Redesigning an antibody Fv against a DeoR family transcriptional regulator

The target is a bacterial DeoR family transcriptional regulator, possibly a single domain of it: MRENRSCVGEAAATLLRGLMIDQAFISASSWSVRGISTPAEDKVTVKRAVASASRQKILVCDATKYGQVATWLALPLAEFNQIVTDDGLPESAIRALAKVDISLLMAKK

The starting Fv, numbered sequentially along each chain: VH: QVQLQQSGAELVRPGTSVKVSCKASGYDVKFSNIEWIKQRPGQGLEWIGVIYFYDGDTNYNEKFRVKATLTADKSSSTAYMQLSSLTSDDSAVYFCARLREGYWGQGTLVTVSA VL: DIVMTQAAPSVPVTPGESVSISCRSSKSVRYEFGSNFLFWFLQRPGQSPQVLIYRAKFRHSGVPDRFSGSGSGTAFTLRISRVEAEDVGVYYCMQDLEYPLTFGSGTRLEIK

All structures and binding effects here are computed estimates awaiting experimental confirmation.

The first design carries light-chain Gly34Leu/Phe58Trp, and its predicted grip on the target is tighter than before. Gly34 in CDR-L1 only grazes target Glu79, whereas leucine rests against Arg48, Pro76 and Glu79, while neighbouring light-chain Phe33 lets go of Arg48. In CDR-L2, tryptophan keeps the old ring's contacts with target Ala53, Ser54 and Arg55, though not Met20. The added surface at 34 plausibly helps, but the two effects cannot be separated. This design becomes the incumbent.

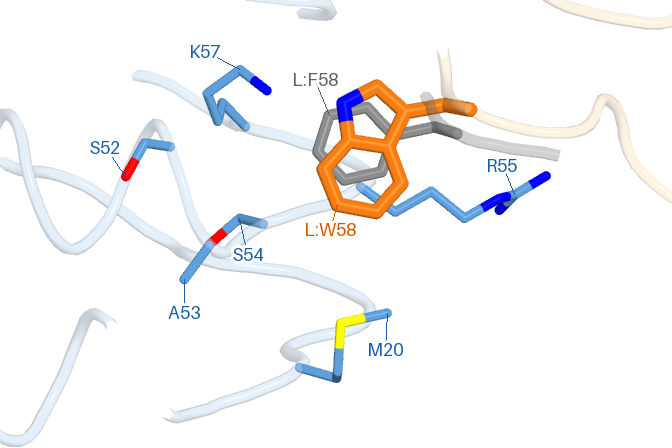
Light-chain Phe58Trp near target Met20, Ala53, Ser54 and Arg55, with the old side chain gray, the new one orange and target residues blue. The close-ups each come from a single predicted structure, whose polar contacts are dashed; a bond that most other predictions lack is treated as absent in the text.

Heavy-chain Phe31Tyr appears to have no real effect on modelled binding. This CDR-H1 ring lies on a hydrophobic patch of target Ile94, Leu104 and Met106. Tyrosine keeps Ile94 and Met106, loses Leu104 and makes no hydrogen bond, so its hydroxyl seems to add nothing. Phenylalanine stays.

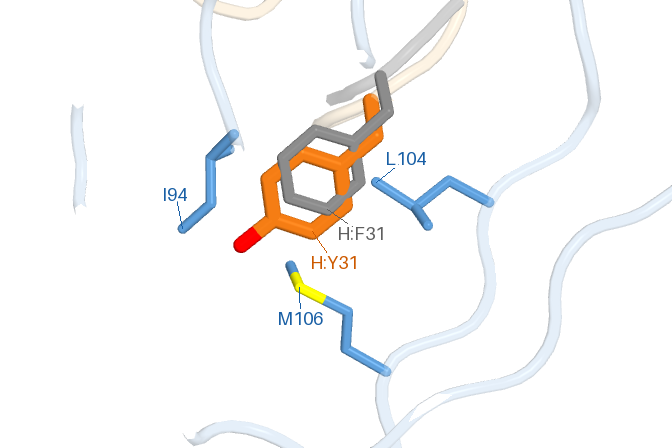
Heavy-chain Phe31Tyr beside target Ile94, Leu104 and Met106.

Light-chain Tyr31Leu is predicted to be beneficial. The CDR-L1 tyrosine touches target Pro76 and Ala78; leucine touches only Pro76, but light-chain Leu34 now reaches target Leu75. Perhaps the smaller side chain lets the loop settle more closely on this nonpolar stretch. The substitution is kept.

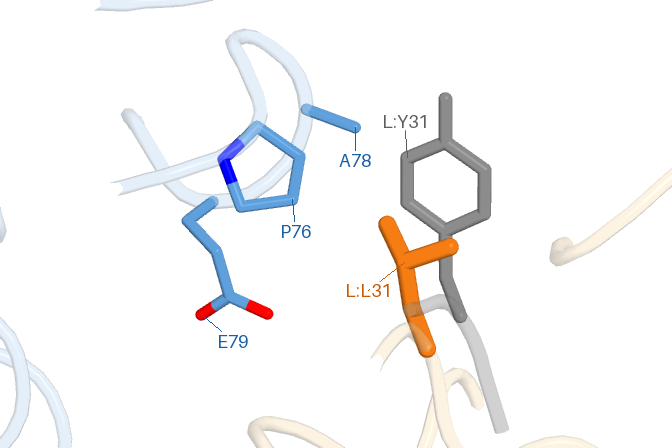
Light-chain Tyr31Leu with target Pro76, Ala78 and Glu79.

For heavy-chain Tyr52Gln with light-chain Leu31Tyr/Glu32Tyr, the computed verdict is reduced binding. Tyr52 in CDR-H2 lies against target Lys99 and Asp101 and hydrogen-bonds to the latter; glutamine offers only a bond to the Ala98 backbone. Nearby, heavy-chain Tyr54 loses target Arg95 and Ala98, and Asp57 loses Lys99. On the light chain, Tyr31 regains target Ala78 but undoes the previous improvement, and Tyr32 keeps Pro76 while dropping the backbone hydrogen bond with Arg48. Any of the three could contribute, and the incumbent stands.

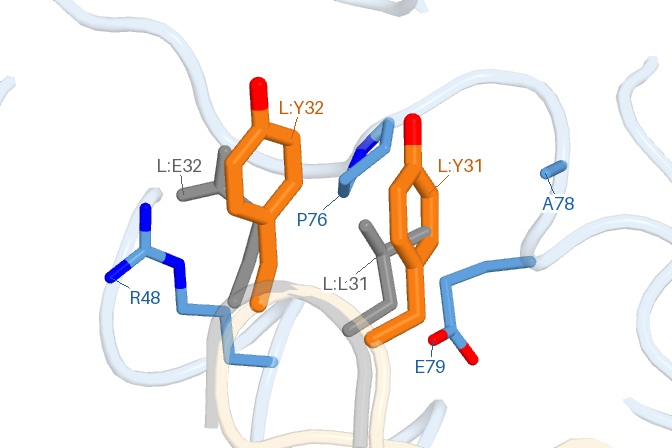
Light-chain Leu31Tyr/Glu32Tyr with target Arg48, Pro76, Ala78 and Glu79.

What heavy-chain Tyr54Arg does to predicted binding is weaken it severely. This CDR-H2 tyrosine lies along a target helix, covering Glu91, Ile94, Arg95 and Ala98 and hydrogen-bonding to Glu91. With arginine, the complex cannot be placed reliably. Although arginine could in principle pair with Glu91, it probably replaces the ring poorly and brings positive charge close to Arg95. Tyrosine is retained.

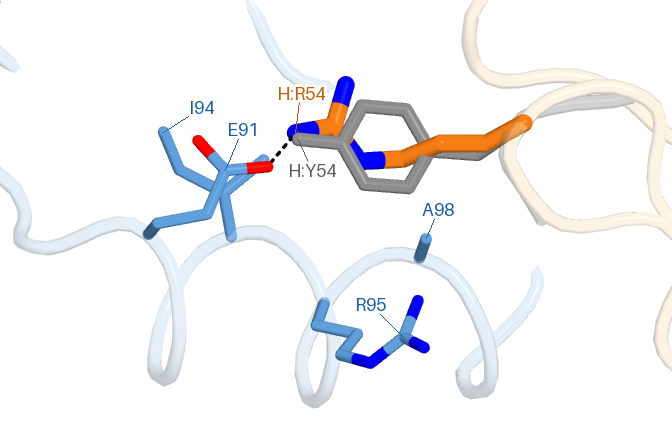
Heavy-chain Tyr54Arg with target Glu91, Ile94, Arg95 and Ala98.

The light-chain Phe33Gly/Tyr54Phe variant is expected to hold the target more tightly. Position 33 has no consistent contact before or after. At framework position 54, phenylalanine still leans on target Arg55 but gives up hydrogen bonds to the Arg55 backbone and Gln56, and light-chain Lys57 loses its bond to the target Ser52 backbone. The contacts do not explain the gain, although they suggest these bonds are dispensable. Both substitutions go forward.

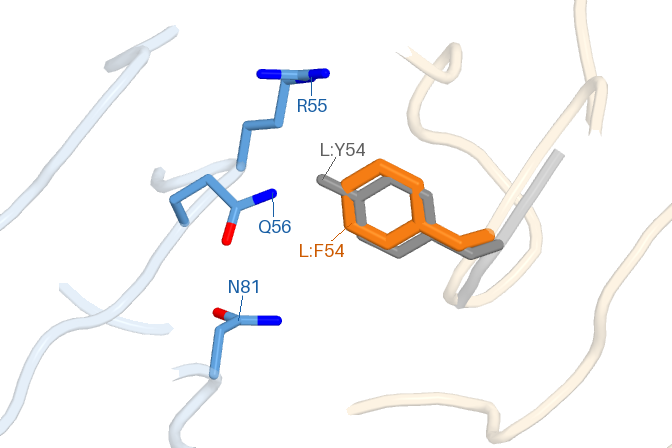
Light-chain Tyr54Phe near target Arg55, Gln56 and Asn81.

Heavy-chain Asn33Gln/Asp55Leu with light-chain Leu101Tyr appears to improve binding in the model. Gln33 preserves the CDR-H1 hydrogen bond to target Asp101, and Tyr101 in CDR-L3 adds another where leucine had no stable contact. Leu55 in CDR-H2 trades salt bridges with target Arg95 and Lys99 for packing against Arg95.

Around them, heavy-chain Arg100 gains a bond to the target Asp101 backbone, Tyr52 shifts toward Val100 and bonds to that backbone too, and Glu35 comes close to the like-charged aspartate. Light-chain Arg55 loses its packing on target Glu79 but keeps the salt bridge. Richer hydrogen bonding around Asp101 may outweigh the lost, probably exposed, ion pairs. All three enter the incumbent.

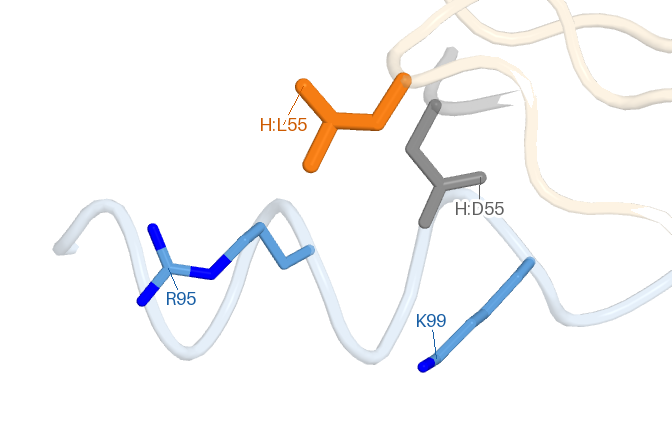
Heavy-chain Asp55Leu beside target Arg95 and Lys99.

Heavy-chain Tyr52Lys with light-chain Leu34Phe comes out as inconsequential for predicted binding. Phe34 touches the same target residues as leucine. Lys52 exchanges the tyrosine's contacts for packing on target Ala98 and bonds to the Ala98 and Val100 backbones. Heavy-chain Arg98 gains a salt bridge with target Asp101 and Glu101 moves away from it, while Tyr54 and Asp57 lose target Ala98 and Lys99, respectively. Gains and losses may cancel, and neither substitution is adopted.

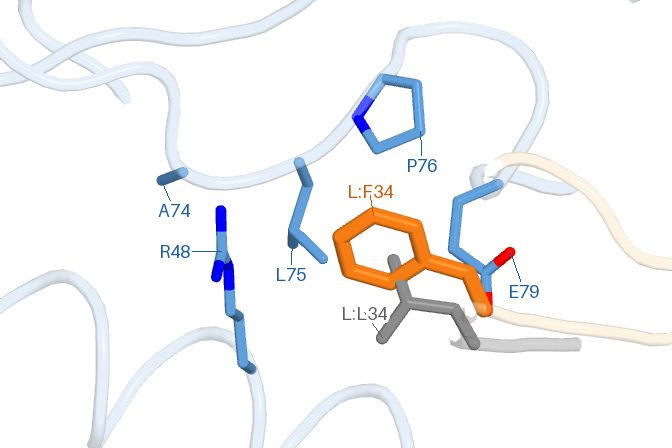
Light-chain Leu34Phe with target Arg48, Leu75, Pro76 and Glu79.

On heavy-chain Leu55Met with light-chain Arg55Tyr, the verdict is sharply reduced predicted binding. Methionine sits on target Arg95 much as leucine does. Light-chain Arg55 in CDR-L2, despite lying near target Lys57, forms a salt bridge with Glu79 and hydrogen bonds to the Ala78 and Glu79 backbones. Tyrosine loses all of this and merely brushes Asn81, making it the likelier cause. The incumbent is unchanged.

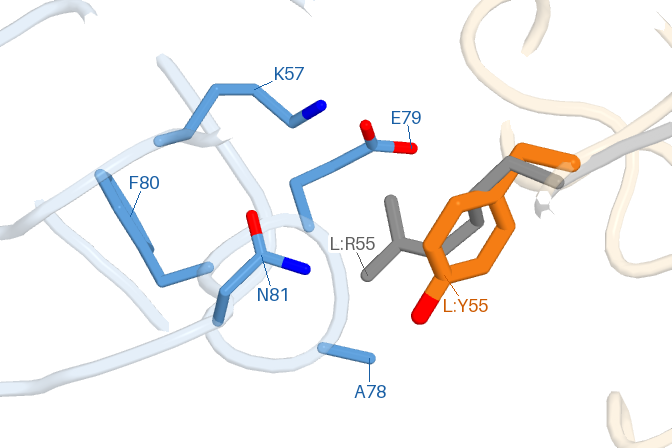
Light-chain Arg55Tyr near target Lys57, Ala78, Glu79 and Asn81.

Heavy-chain Gln33Asn leaves computed binding about as it is. Either amide hydrogen-bonds to target Asp101, so the extra methylene seems unimportant. This reversion suggests that the earlier three-way gain owes more to heavy-chain Leu55, light-chain Tyr101 or both. Glutamine remains.

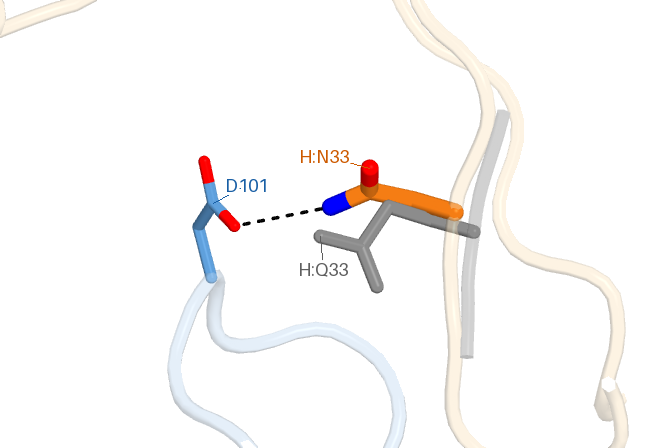
Heavy-chain Gln33Asn with target Asp101.

With light-chain Trp58Arg, the predicted grip is far looser than before. In the incumbent, the indole covers target Met20, Ala53, Ser54 and Arg55; the arginine variant has no dependable bound arrangement. The site takes either phenylalanine or tryptophan, so it probably needs a broad nonpolar face, and a cation beside target Arg55 may be a further liability. Tryptophan stays.

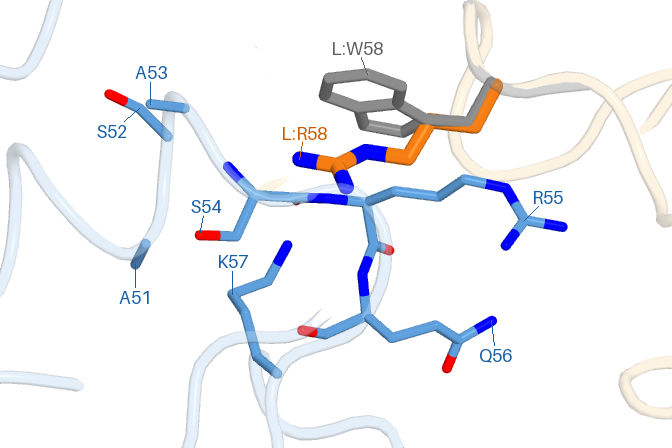
Light-chain Trp58Arg, laid onto the earlier design's pose, near target Ala53, Ser54 and Arg55.

Heavy-chain Asp57Gln with light-chain Arg55Gly appears to impair modelled binding greatly. Asp57 in CDR-H2 had rested against target Lys99, and glycine removes the side chain that holds Ala78 and Glu79. No trustworthy complex emerges, so new contacts cannot be read. Both designs lacking light-chain Arg55 fare badly, which points to that residue without clearing Asp57Gln. The pair is discarded.

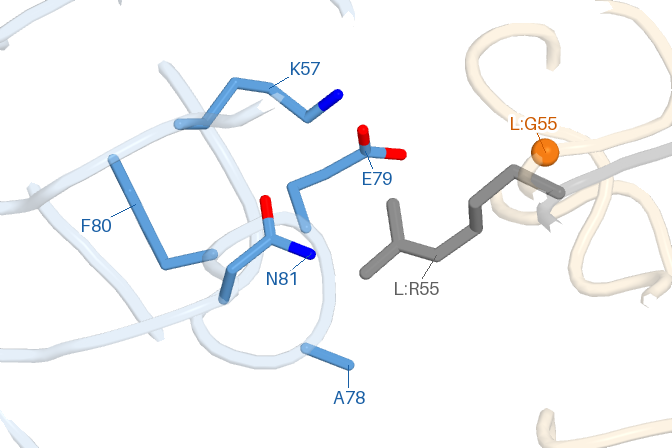
Light-chain Arg55Gly with target Lys57, Ala78 and Glu79.

Heavy-chain Tyr52Leu with light-chain Leu34Val is computed to be detrimental. Leu52 touches target Ala98 and Lys99 but cannot make the tyrosine's bond to the Asp101 backbone. Heavy-chain Asp57 loses target Lys99, while Gln33 closes on Asp101 and Glu101 withdraws from it. Val34 keeps target Arg48 and Glu79, adding a backbone bond with the latter, but swaps Leu75 and Pro76 for Ala51 and Ser52. Either the missing hydrogen bond or valine's shorter reach could be responsible, and the incumbent holds.

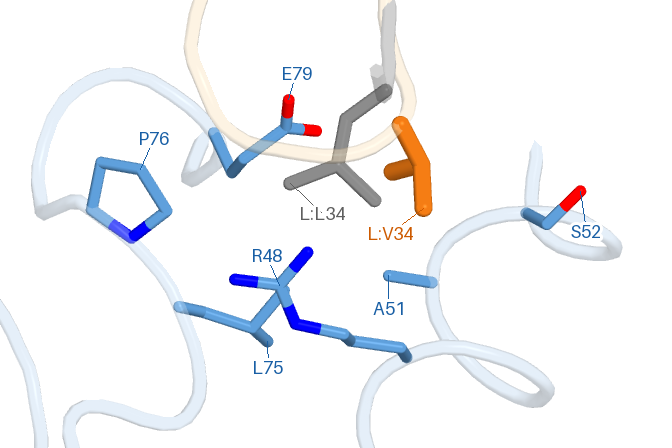
Light-chain Leu34Val among target Arg48, Ala51, Ser52, Leu75, Pro76 and Glu79.

The prediction for heavy-chain Arg100Ile with light-chain Lys57His is much reduced binding. Arg100 in CDR-H3 engages target Asp101 through packing, a salt bridge and a bond to its backbone, whereas isoleucine hardly reaches it. Light-chain Lys57 only skims target Ser52, and histidine makes no lasting contact. The arginine is therefore the more plausible loss, and both substitutions are dropped.

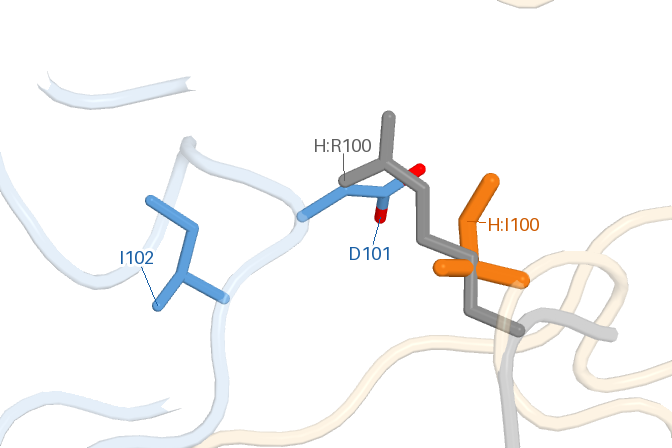
Heavy-chain Arg100Ile beside target Asp101 and Ile102.

What heavy-chain Tyr52Glu with light-chain Ser35Asn does is weaken expected binding markedly. Glu52 touches only target Ala98 and adds an acid to the region facing Asp101. Heavy-chain Gln33 still touches that aspartate but redirects its hydrogen bond to the Ala98 backbone, and Asp57 loses target Lys99. In CDR-L1, Asn35 keeps a hydrogen bond to target Glu79 but loses the backbone one that Ser35 made, and Leu34 slips off Leu75. Charge repulsion and a disturbed loop may both matter. Neither change is kept.

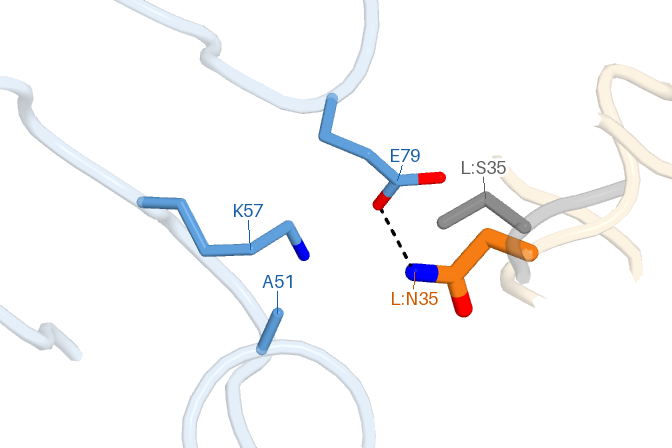
Light-chain Ser35Asn with target Ala51, Lys57 and Glu79.

The heavy-chain Arg100Phe and light-chain Ser61Gly variant has a far looser predicted hold. Phenylalanine contacts target Asp101 but supplies neither charge nor hydrogen bond, and Gly61 in CDR-L2 forfeits serine's bond to target Arg55. Heavy-chain Gln33 also loses its bond to Asp101. Heavy-chain Tyr52 makes new bonds to target Asp101 and the Lys99 backbone, and Glu101 moves away, evidently without compensating. Bulk alone seems no substitute for Arg100, though Ser61Gly may share the blame. The incumbent stays.

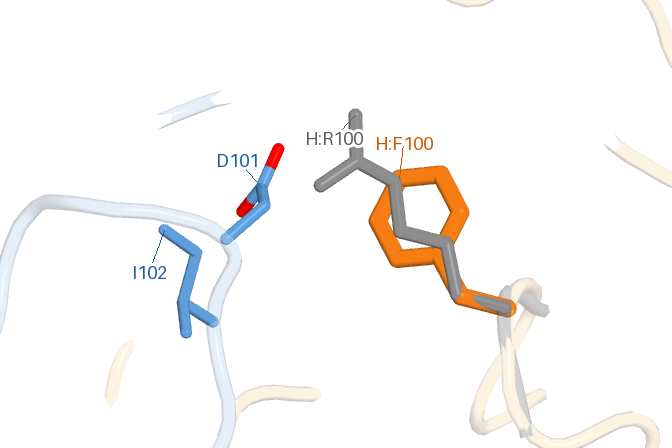
Heavy-chain Arg100Phe beside target Asp101 and Ile102.

The best design overall carries heavy-chain Asn33Gln/Asp55Leu and light-chain Tyr31Leu/Phe33Gly/Gly34Leu/Tyr54Phe/Phe58Trp/Leu101Tyr. It is predicted to bind far better than the start, with a confidently modelled interface.

Its sequence: VH: QVQLQQSGAELVRPGTSVKVSCKASGYDVKFSQIEWIKQRPGQGLEWIGVIYFYLGDTNYNEKFRVKATLTADKSSSTAYMQLSSLTSDDSAVYFCARLREGYWGQGTLVTVSA VL: DIVMTQAAPSVPVTPGESVSISCRSSKSVRLEGLSNFLFWFLQRPGQSPQVLIFRAKWRHSGVPDRFSGSGSGTAFTLRISRVEAEDVGVYYCMQDLEYPYTFGSGTRLEIK

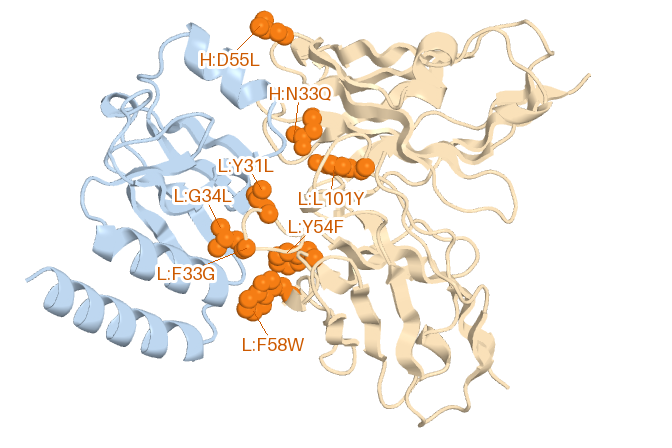
The whole final complex, with the target pale blue, the binder pale orange and side chains that differ from the start as orange spheres.

Against this target, the predictions favor arginines at two acidic sites: heavy-chain Arg100 on target Asp101, and light-chain Arg55 on target Glu79 and the adjoining backbone. Every design that replaces either does far worse, though always alongside another substitution. Neutral donors support them: an amide at heavy-chain 33 and tyrosine at light-chain 101 for Asp101, and light-chain Ser35 for Glu79.

They also favor aromatic rings at heavy-chain 54 on the target's Glu91 to Ala98 helix, at light-chain 58 over Ala53 to Arg55, and at heavy-chain 31 on Ile94 and Met106. Around target Pro76, leucine is preferred to tyrosine at light-chain 31, and leucine or phenylalanine suits 34. Heavy-chain 52 is safest as tyrosine, with lysine tolerated in one pairing.

The clearest thing to avoid is arginine at heavy-chain 54 or light-chain 58. On weaker evidence from combined substitutions, the predictions also disfavor glutamate, glutamine or leucine at heavy-chain 52, valine at light-chain 34 and asparagine at light-chain 35.